# Sequence changes in a nanobody designed against an ArnR1-like protein

The target is an ArnR1-like winged helix-turn-helix domain-containing protein from Capnocytophaga.

Target sequence: METKEEKIREMCKLIILHISSKKVINTSFAFRNIFSNLLGFIVDEASIIHELLLEGKLVSDGVFDNSTFYKSVSCTEKGKKYYNDNIHKIDIIESDFPDKKLEMLQFYLGLKRPS

Starting nanobody, numbered sequentially: EVQLVESGGRLVRTGGSLRLSCAASGLTSNTGADSWFRQAPGKEREVVADIIVPGGSTWHADFVKGRFTISRDNAKNTVYLQMNSLKPEDTAVYYCAREVTEFLDVIRHWGQGTQVTVSS

All structures and binding effects described here, however plausible, are computed rather than measured.

## 1. Ser57Gly

Binder Ser57, in CDR2, hydrogen-bonds to the backbone of target Asp65. Replacing it with glycine is predicted to stabilize the complex, and the change is kept. Gly57 only grazes the target, but in CDR3, Thr101 gains contacts with target Ala30 and Asn33, and Phe103 with target Leu105. The benefit may therefore be indirect.

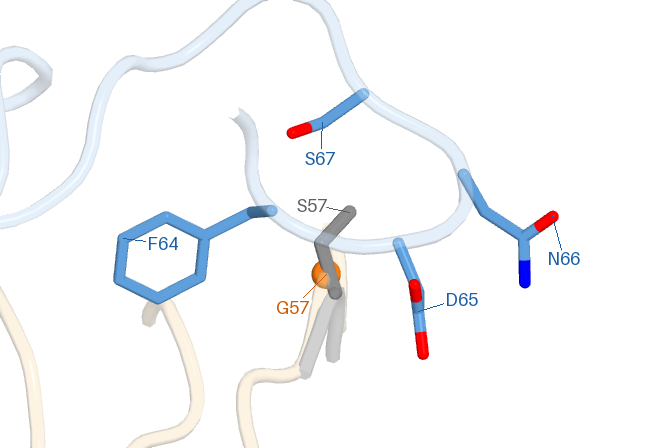
Ser57Gly is shown with the old side chain in gray, the new residue in orange, and target Phe64 to Ser67 in blue. The close-ups each come from a single predicted structure, whose polar contacts are dashed; the text follows the consensus of the predictions, so the two can differ.

## 2. Arg108Tyr

Binder Arg108, in CDR3, makes only slight contact with target Asn26. With tyrosine, predicted affinity increases, and this becomes the best design so far. The new side chain lies against Asn26 and hydrogen-bonds to its backbone, suggesting that a ring with a polar tip suits this target loop.

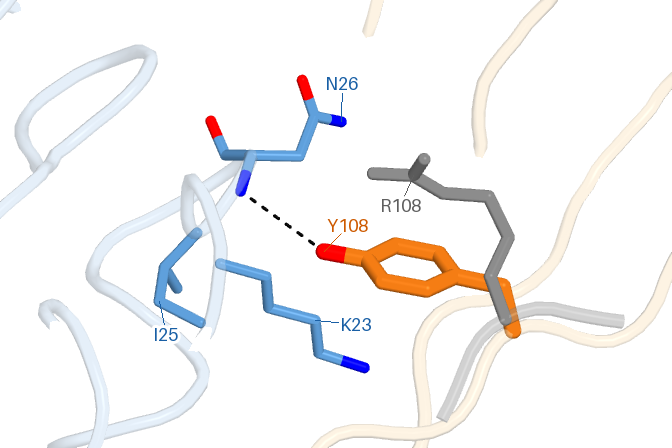
Arg108Tyr is shown with target Lys23, Ile25 and Asn26.

## 3. Gly32Val

Valine replaces Gly32 of CDR1, which brushes target Phe29. Predicted affinity is essentially unchanged, and the change is set aside. Val32 packs against target Phe29 and Ala30, but binder Ala33 and Glu99 lose contacts with target Thr27, possibly cancelling the gain.

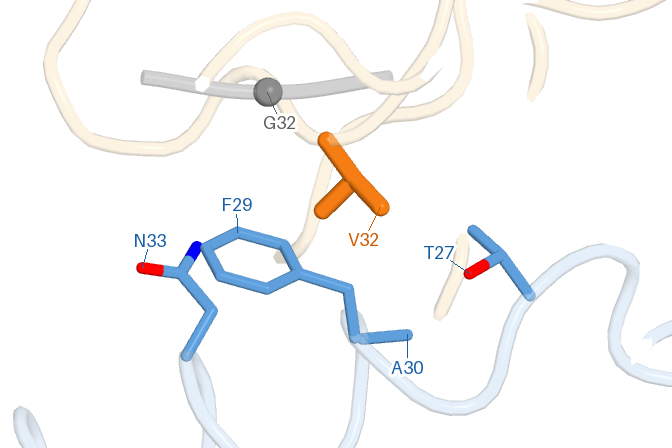
Gly32Val appears with target Thr27, Phe29, Ala30 and Asn33.

## 4. Ile52Arg and Thr58Tyr

In CDR2, Ile52 sits against target Phe29, Phe64 and Phe69, while Thr58 forms a backbone hydrogen bond with target Asp65. With both changes the modelled interface deteriorates sharply, and neither is kept. The binder shifts, Arg52 retains only Phe29, and Tyr58 finds no lasting partner. A charge probably fits poorly in this hydrophobic cluster, although the two effects cannot be separated.

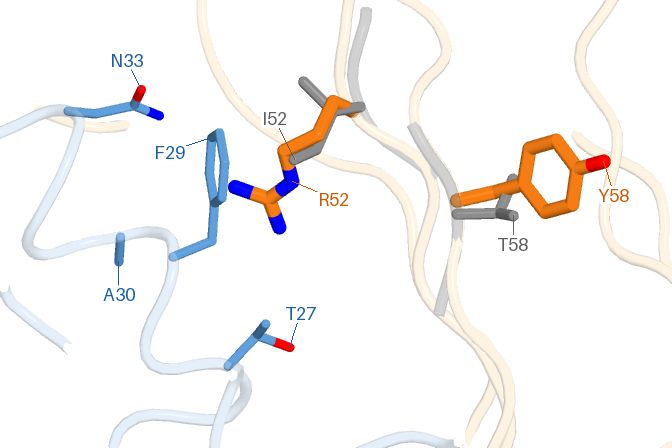
Ile52Arg and Thr58Tyr are shown near target Thr27, Phe29 and Asn33, with the old binder laid onto the new pose.

## 5. Thr58Ala and Leu104Arg

Binder Thr58 pairs with the backbone of target Asp65. Leu104, in CDR3, nestles among target Ile15, Ile19, Ile34, Leu105 and Tyr108. The double change is far inferior by the score and is dropped. Ala58 preserves the backbone bond, whereas Arg104 leaves the pocket for target Phe107. Lost hydrophobic burial is a likely cause, though Ala58 may contribute.

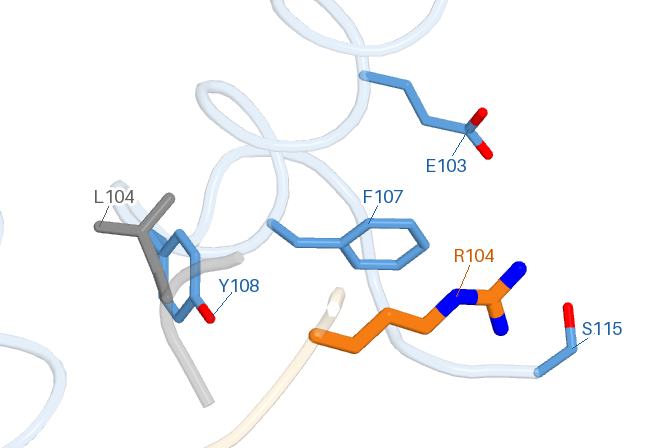
Leu104Arg is shown near target Glu103, Phe107 and Tyr108, with the old binder laid onto the new pose.

## 6. Val53Lys and Leu104Trp

Val53 of CDR2 skims target Phe29, and binder Leu104 occupies the hydrophobic pocket. Lysine and tryptophan together are predicted to destabilize the complex greatly, so both are discarded. Lys53 has no stable contact, and Trp104 lies instead against target Glu103, Met104, Phe107 and Pro114. Tryptophan may be too large for the pocket, but it is not tested alone.

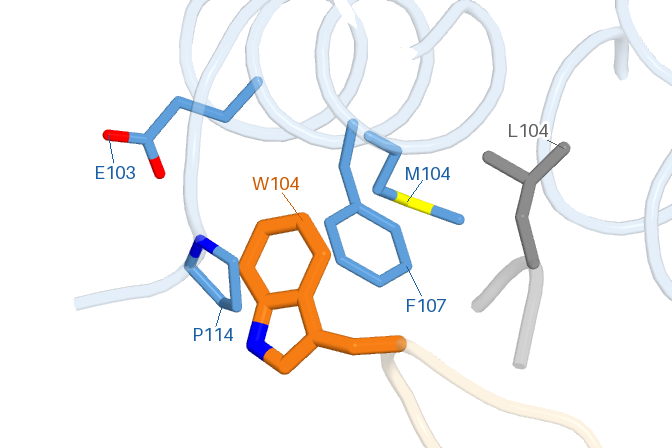
Leu104Trp is shown near target Met104, Phe107 and Pro114, with the old binder laid onto the new pose.

## 7. Phe103Arg

Phe103 of CDR3 rests on target Leu38, Met104 and Leu105. Predicted affinity decreases with arginine, so phenylalanine stays. Arg103 instead contacts and hydrogen-bonds to target Tyr108, which apparently does not compensate for uncovering a nonpolar patch.

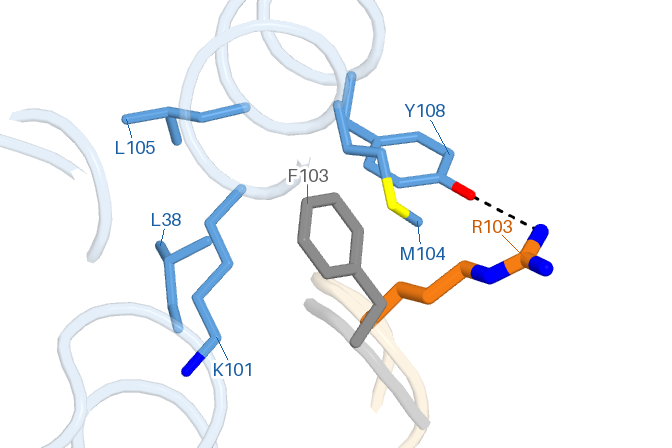
Phe103Arg appears with target Leu38, Met104, Leu105 and Tyr108.

## 8. Ala33Met

Ala33 of CDR1 touches target Thr27. The methionine variant is inferior by the score and is not kept. Met33 also reaches target Asn26 and Phe64, but binder Ser35, Asp50 and Glu99 lose hydrogen bonds to target Asn26 or Thr27. The longer side chain probably crowds this polar network.

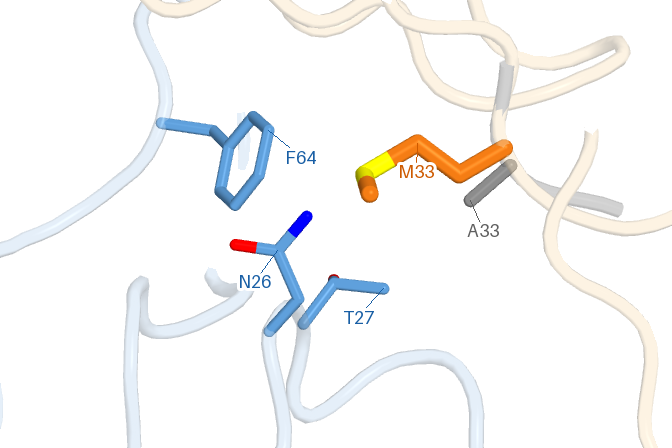
Ala33Met is shown with target Asn26, Thr27 and Phe64.

## 9. Gly32Val and Gly55Asp

Binder Gly32 lightly touches target Phe29, and Gly55 of CDR2 has no consistent partner. The modelled interface improves, and both changes are carried forward. Val32 meets target Thr27, Phe29 and Asn33, while Asp55 hydrogen-bonds to target Ser67 and packs against Ser67 and Phe69. Since valine alone makes little difference in trial 3, the gain probably comes from aspartate anchoring this target loop, perhaps in concert with valine.

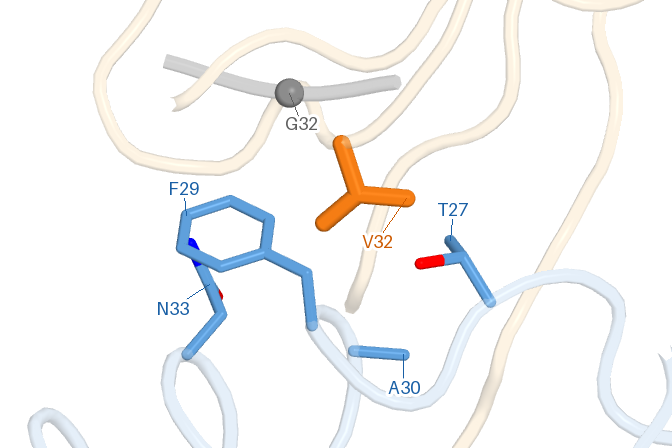
Gly32Val is shown with target Thr27, Phe29, Ala30 and Asn33.

## 10. Thr31Phe and Thr101Arg

Thr31 of CDR1 grazes target Phe29. Thr101 of CDR3 fits against target Ala30, Asn33 and Ile34, hydrogen-bonding to Asn33. Predicted affinity decreases steeply, and the pair is rejected. Phe31 makes no lasting contact, Arg101 loses Ala30, and binder Ser29 and Val32 lose contacts with Asn33. Added bulk may disturb the fit along this target helix, but either change could be responsible.

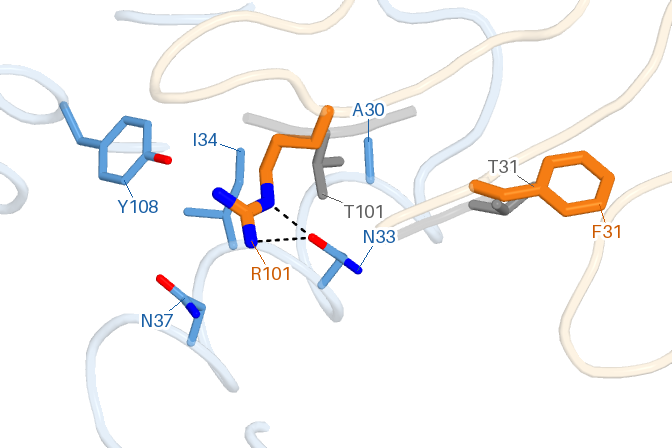
Thr101Arg and Thr31Phe appear with target Ala30, Asn33 and Ile34.

## 11. Asp50Met

Asp50 of CDR2 forms a hydrogen bond with target Asn26 and a salt bridge with target Lys71. Methionine is predicted to destabilize the complex, so aspartate remains. Met50 lies against target Asn26, Phe64 and Lys71 without either polar interaction, suggesting that packing cannot replace a charge partner for the lysine.

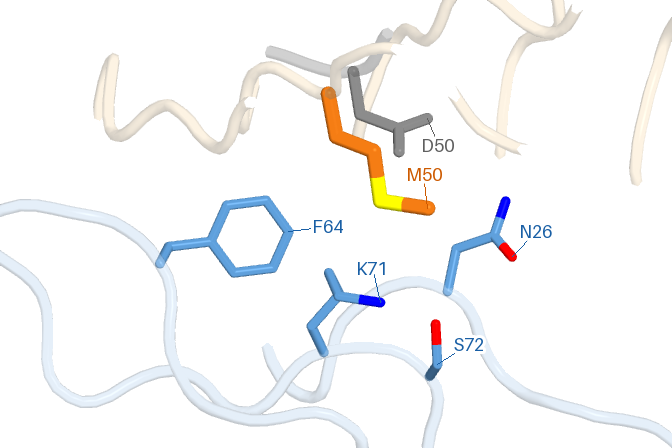
Asp50Met is shown with target Asn26, Phe64 and Lys71.

## 12. Pro54Val

Pro54 of CDR2 leans on target Phe29 and Phe69. Valine is comparable by the score, and the best design so far stands. Val54 touches the same rings, so either small nonpolar residue seems adequate.

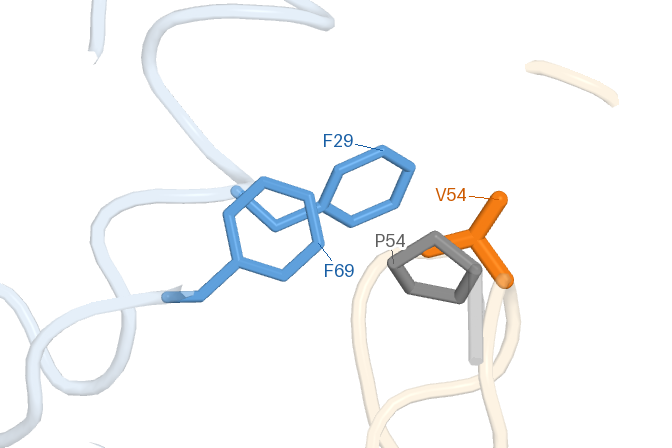
Pro54Val appears with target Phe29 and Phe69.

## 13. Asn30Thr and Val32Leu

In CDR1, Asn30 just reaches target Asn33, while Val32 contacts target Thr27, Phe29 and Asn33. Predicted affinity stays about level, and neither change is adopted. Thr30 remains peripheral, and Leu32 trades target Thr27 for Ala30, plausibly an even exchange. Binder Asp50 loses its bond to target Asn26, hinting that its salt bridge matters more.

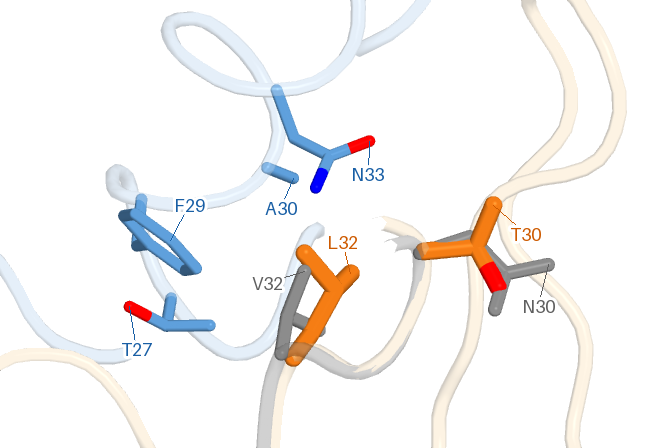
Val32Leu and Asn30Thr are shown with target Thr27, Phe29, Ala30 and Asn33.

## 14. Glu99Gln

Glu99 of CDR3 hydrogen-bonds to target Asn26. With glutamine the modelled interface fares about the same, and glutamate is retained. Gln99 keeps the bond and adds packing against Asn26, so the negative charge appears dispensable.

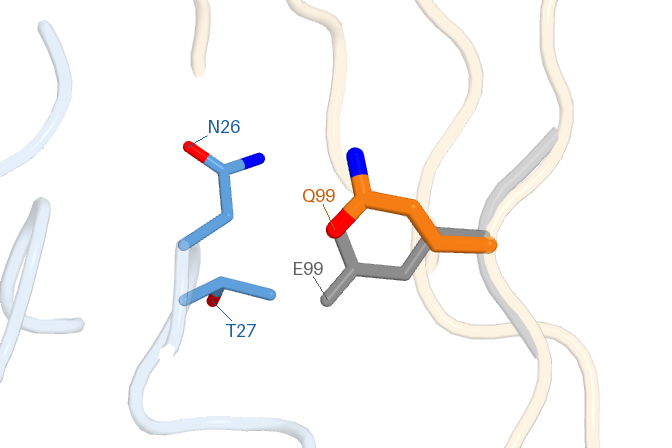
Glu99Gln appears with target Asn26 and Thr27.

## 15. Val32Ile and Ile52Leu

Binder Val32 touches target Thr27, Phe29 and Asn33, and binder Ile52 touches target Thr27, Phe64 and Phe69. Predicted stability hardly moves, and the pair is not carried forward. Both replacements preserve these contacts, and Ile32 adds target Ala30. The surface seems to tolerate similar aliphatic shapes.

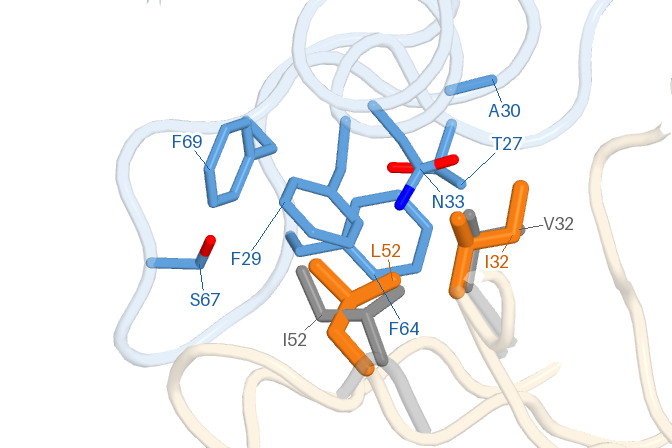
Val32Ile and Ile52Leu are shown with target Thr27, Phe29, Phe64 and Phe69.

## 16. Thr101Leu

Binder Thr101 sits against target Ala30, Asn33 and Ile34, with a hydrogen bond to Asn33. The modelled interface deteriorates with leucine, so threonine stays. Leu101 loses both that bond and the Ala30 contact. Together with trial 10, this suggests that the site prefers a compact polar residue.

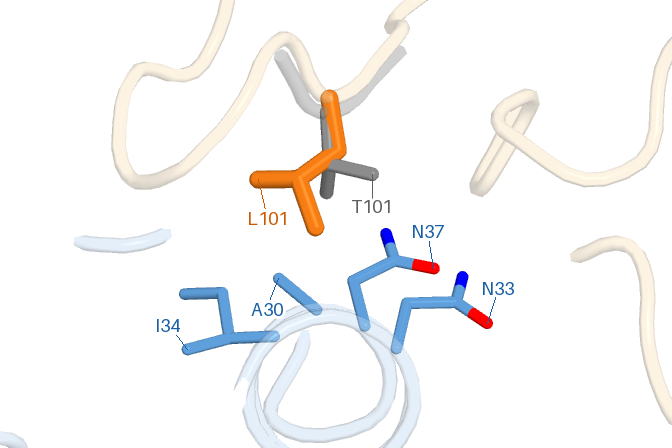
Thr101Leu appears with target Ala30, Asn33 and Ile34.

## 17. Asp55Thr and Phe103Asn

Binder Asp55 engages target Ser67 and Phe69, while binder Phe103 covers target Leu38, Met104 and Leu105. Predicted affinity decreases, and both changes are dropped. Thr55 gives up the Ser67 hydrogen bond and touches target Phe29, and Asn103 turns to target Tyr108, as arginine does in trial 7. Either lost anchor could explain the decline.

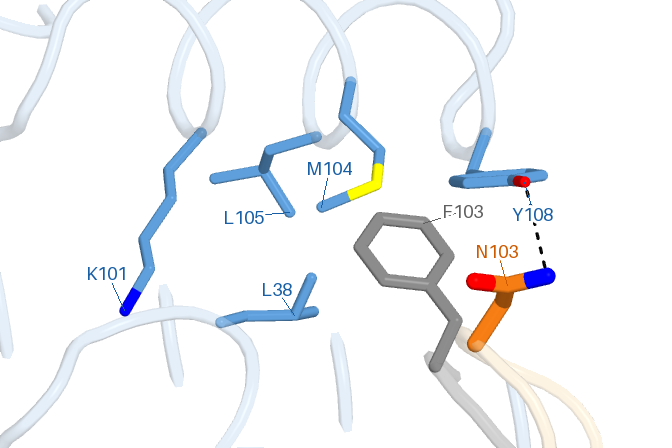
Phe103Asn is shown with target Leu38, Met104, Leu105 and Tyr108.

## What the predictions favor

The best design overall carries Gly32Val, Gly55Asp, Ser57Gly and Arg108Tyr. It is far superior to the start by the score, and its interface is predicted with confidence.

Final sequence: EVQLVESGGRLVRTGGSLRLSCAASGLTSNTVADSWFRQAPGKEREVVADIIVPDGGTWHADFVKGRFTISRDNAKNTVYLQMNSLKPEDTAVYYCAREVTEFLDVIYHWGQGTQVTVSS

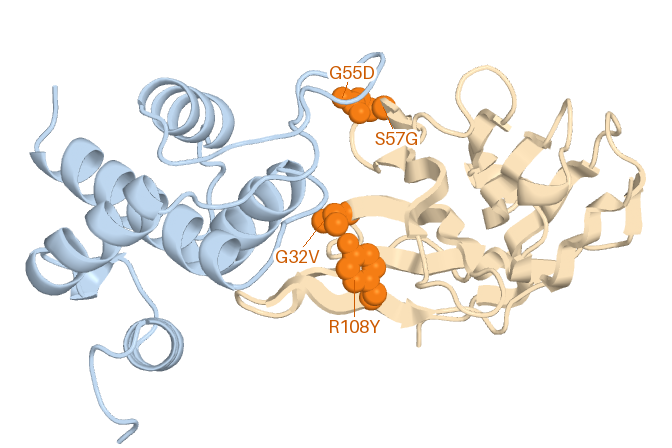
The final complex shows the target in pale blue, the binder in pale orange, and the changed side chains as orange spheres.

The predictions favor hydrophobic residues on two parts of the target. Against its helices, CDR3 does best with Phe103 and Leu104. Around target Phe29, Phe64 and Phe69, modest nonpolar side chains suit binder positions 32, 52 and 54, with some freedom of shape.

The favored polar contacts pair binder Asp50 with target Lys71, binder Asp55 with target Ser67, and binder Thr101 with target Asn33. Binder position 99 accepts glutamate or glutamine opposite target Asn26, while glycine at 57 and tyrosine at 108 outperform the starting residues.

In the binder, the predictions argue against methionine at 33 or 50, bulk at 101, and polar replacements at 103. Arginine at 52 or 104 and tryptophan at 104 also look unfavorable, although that evidence comes only from paired changes.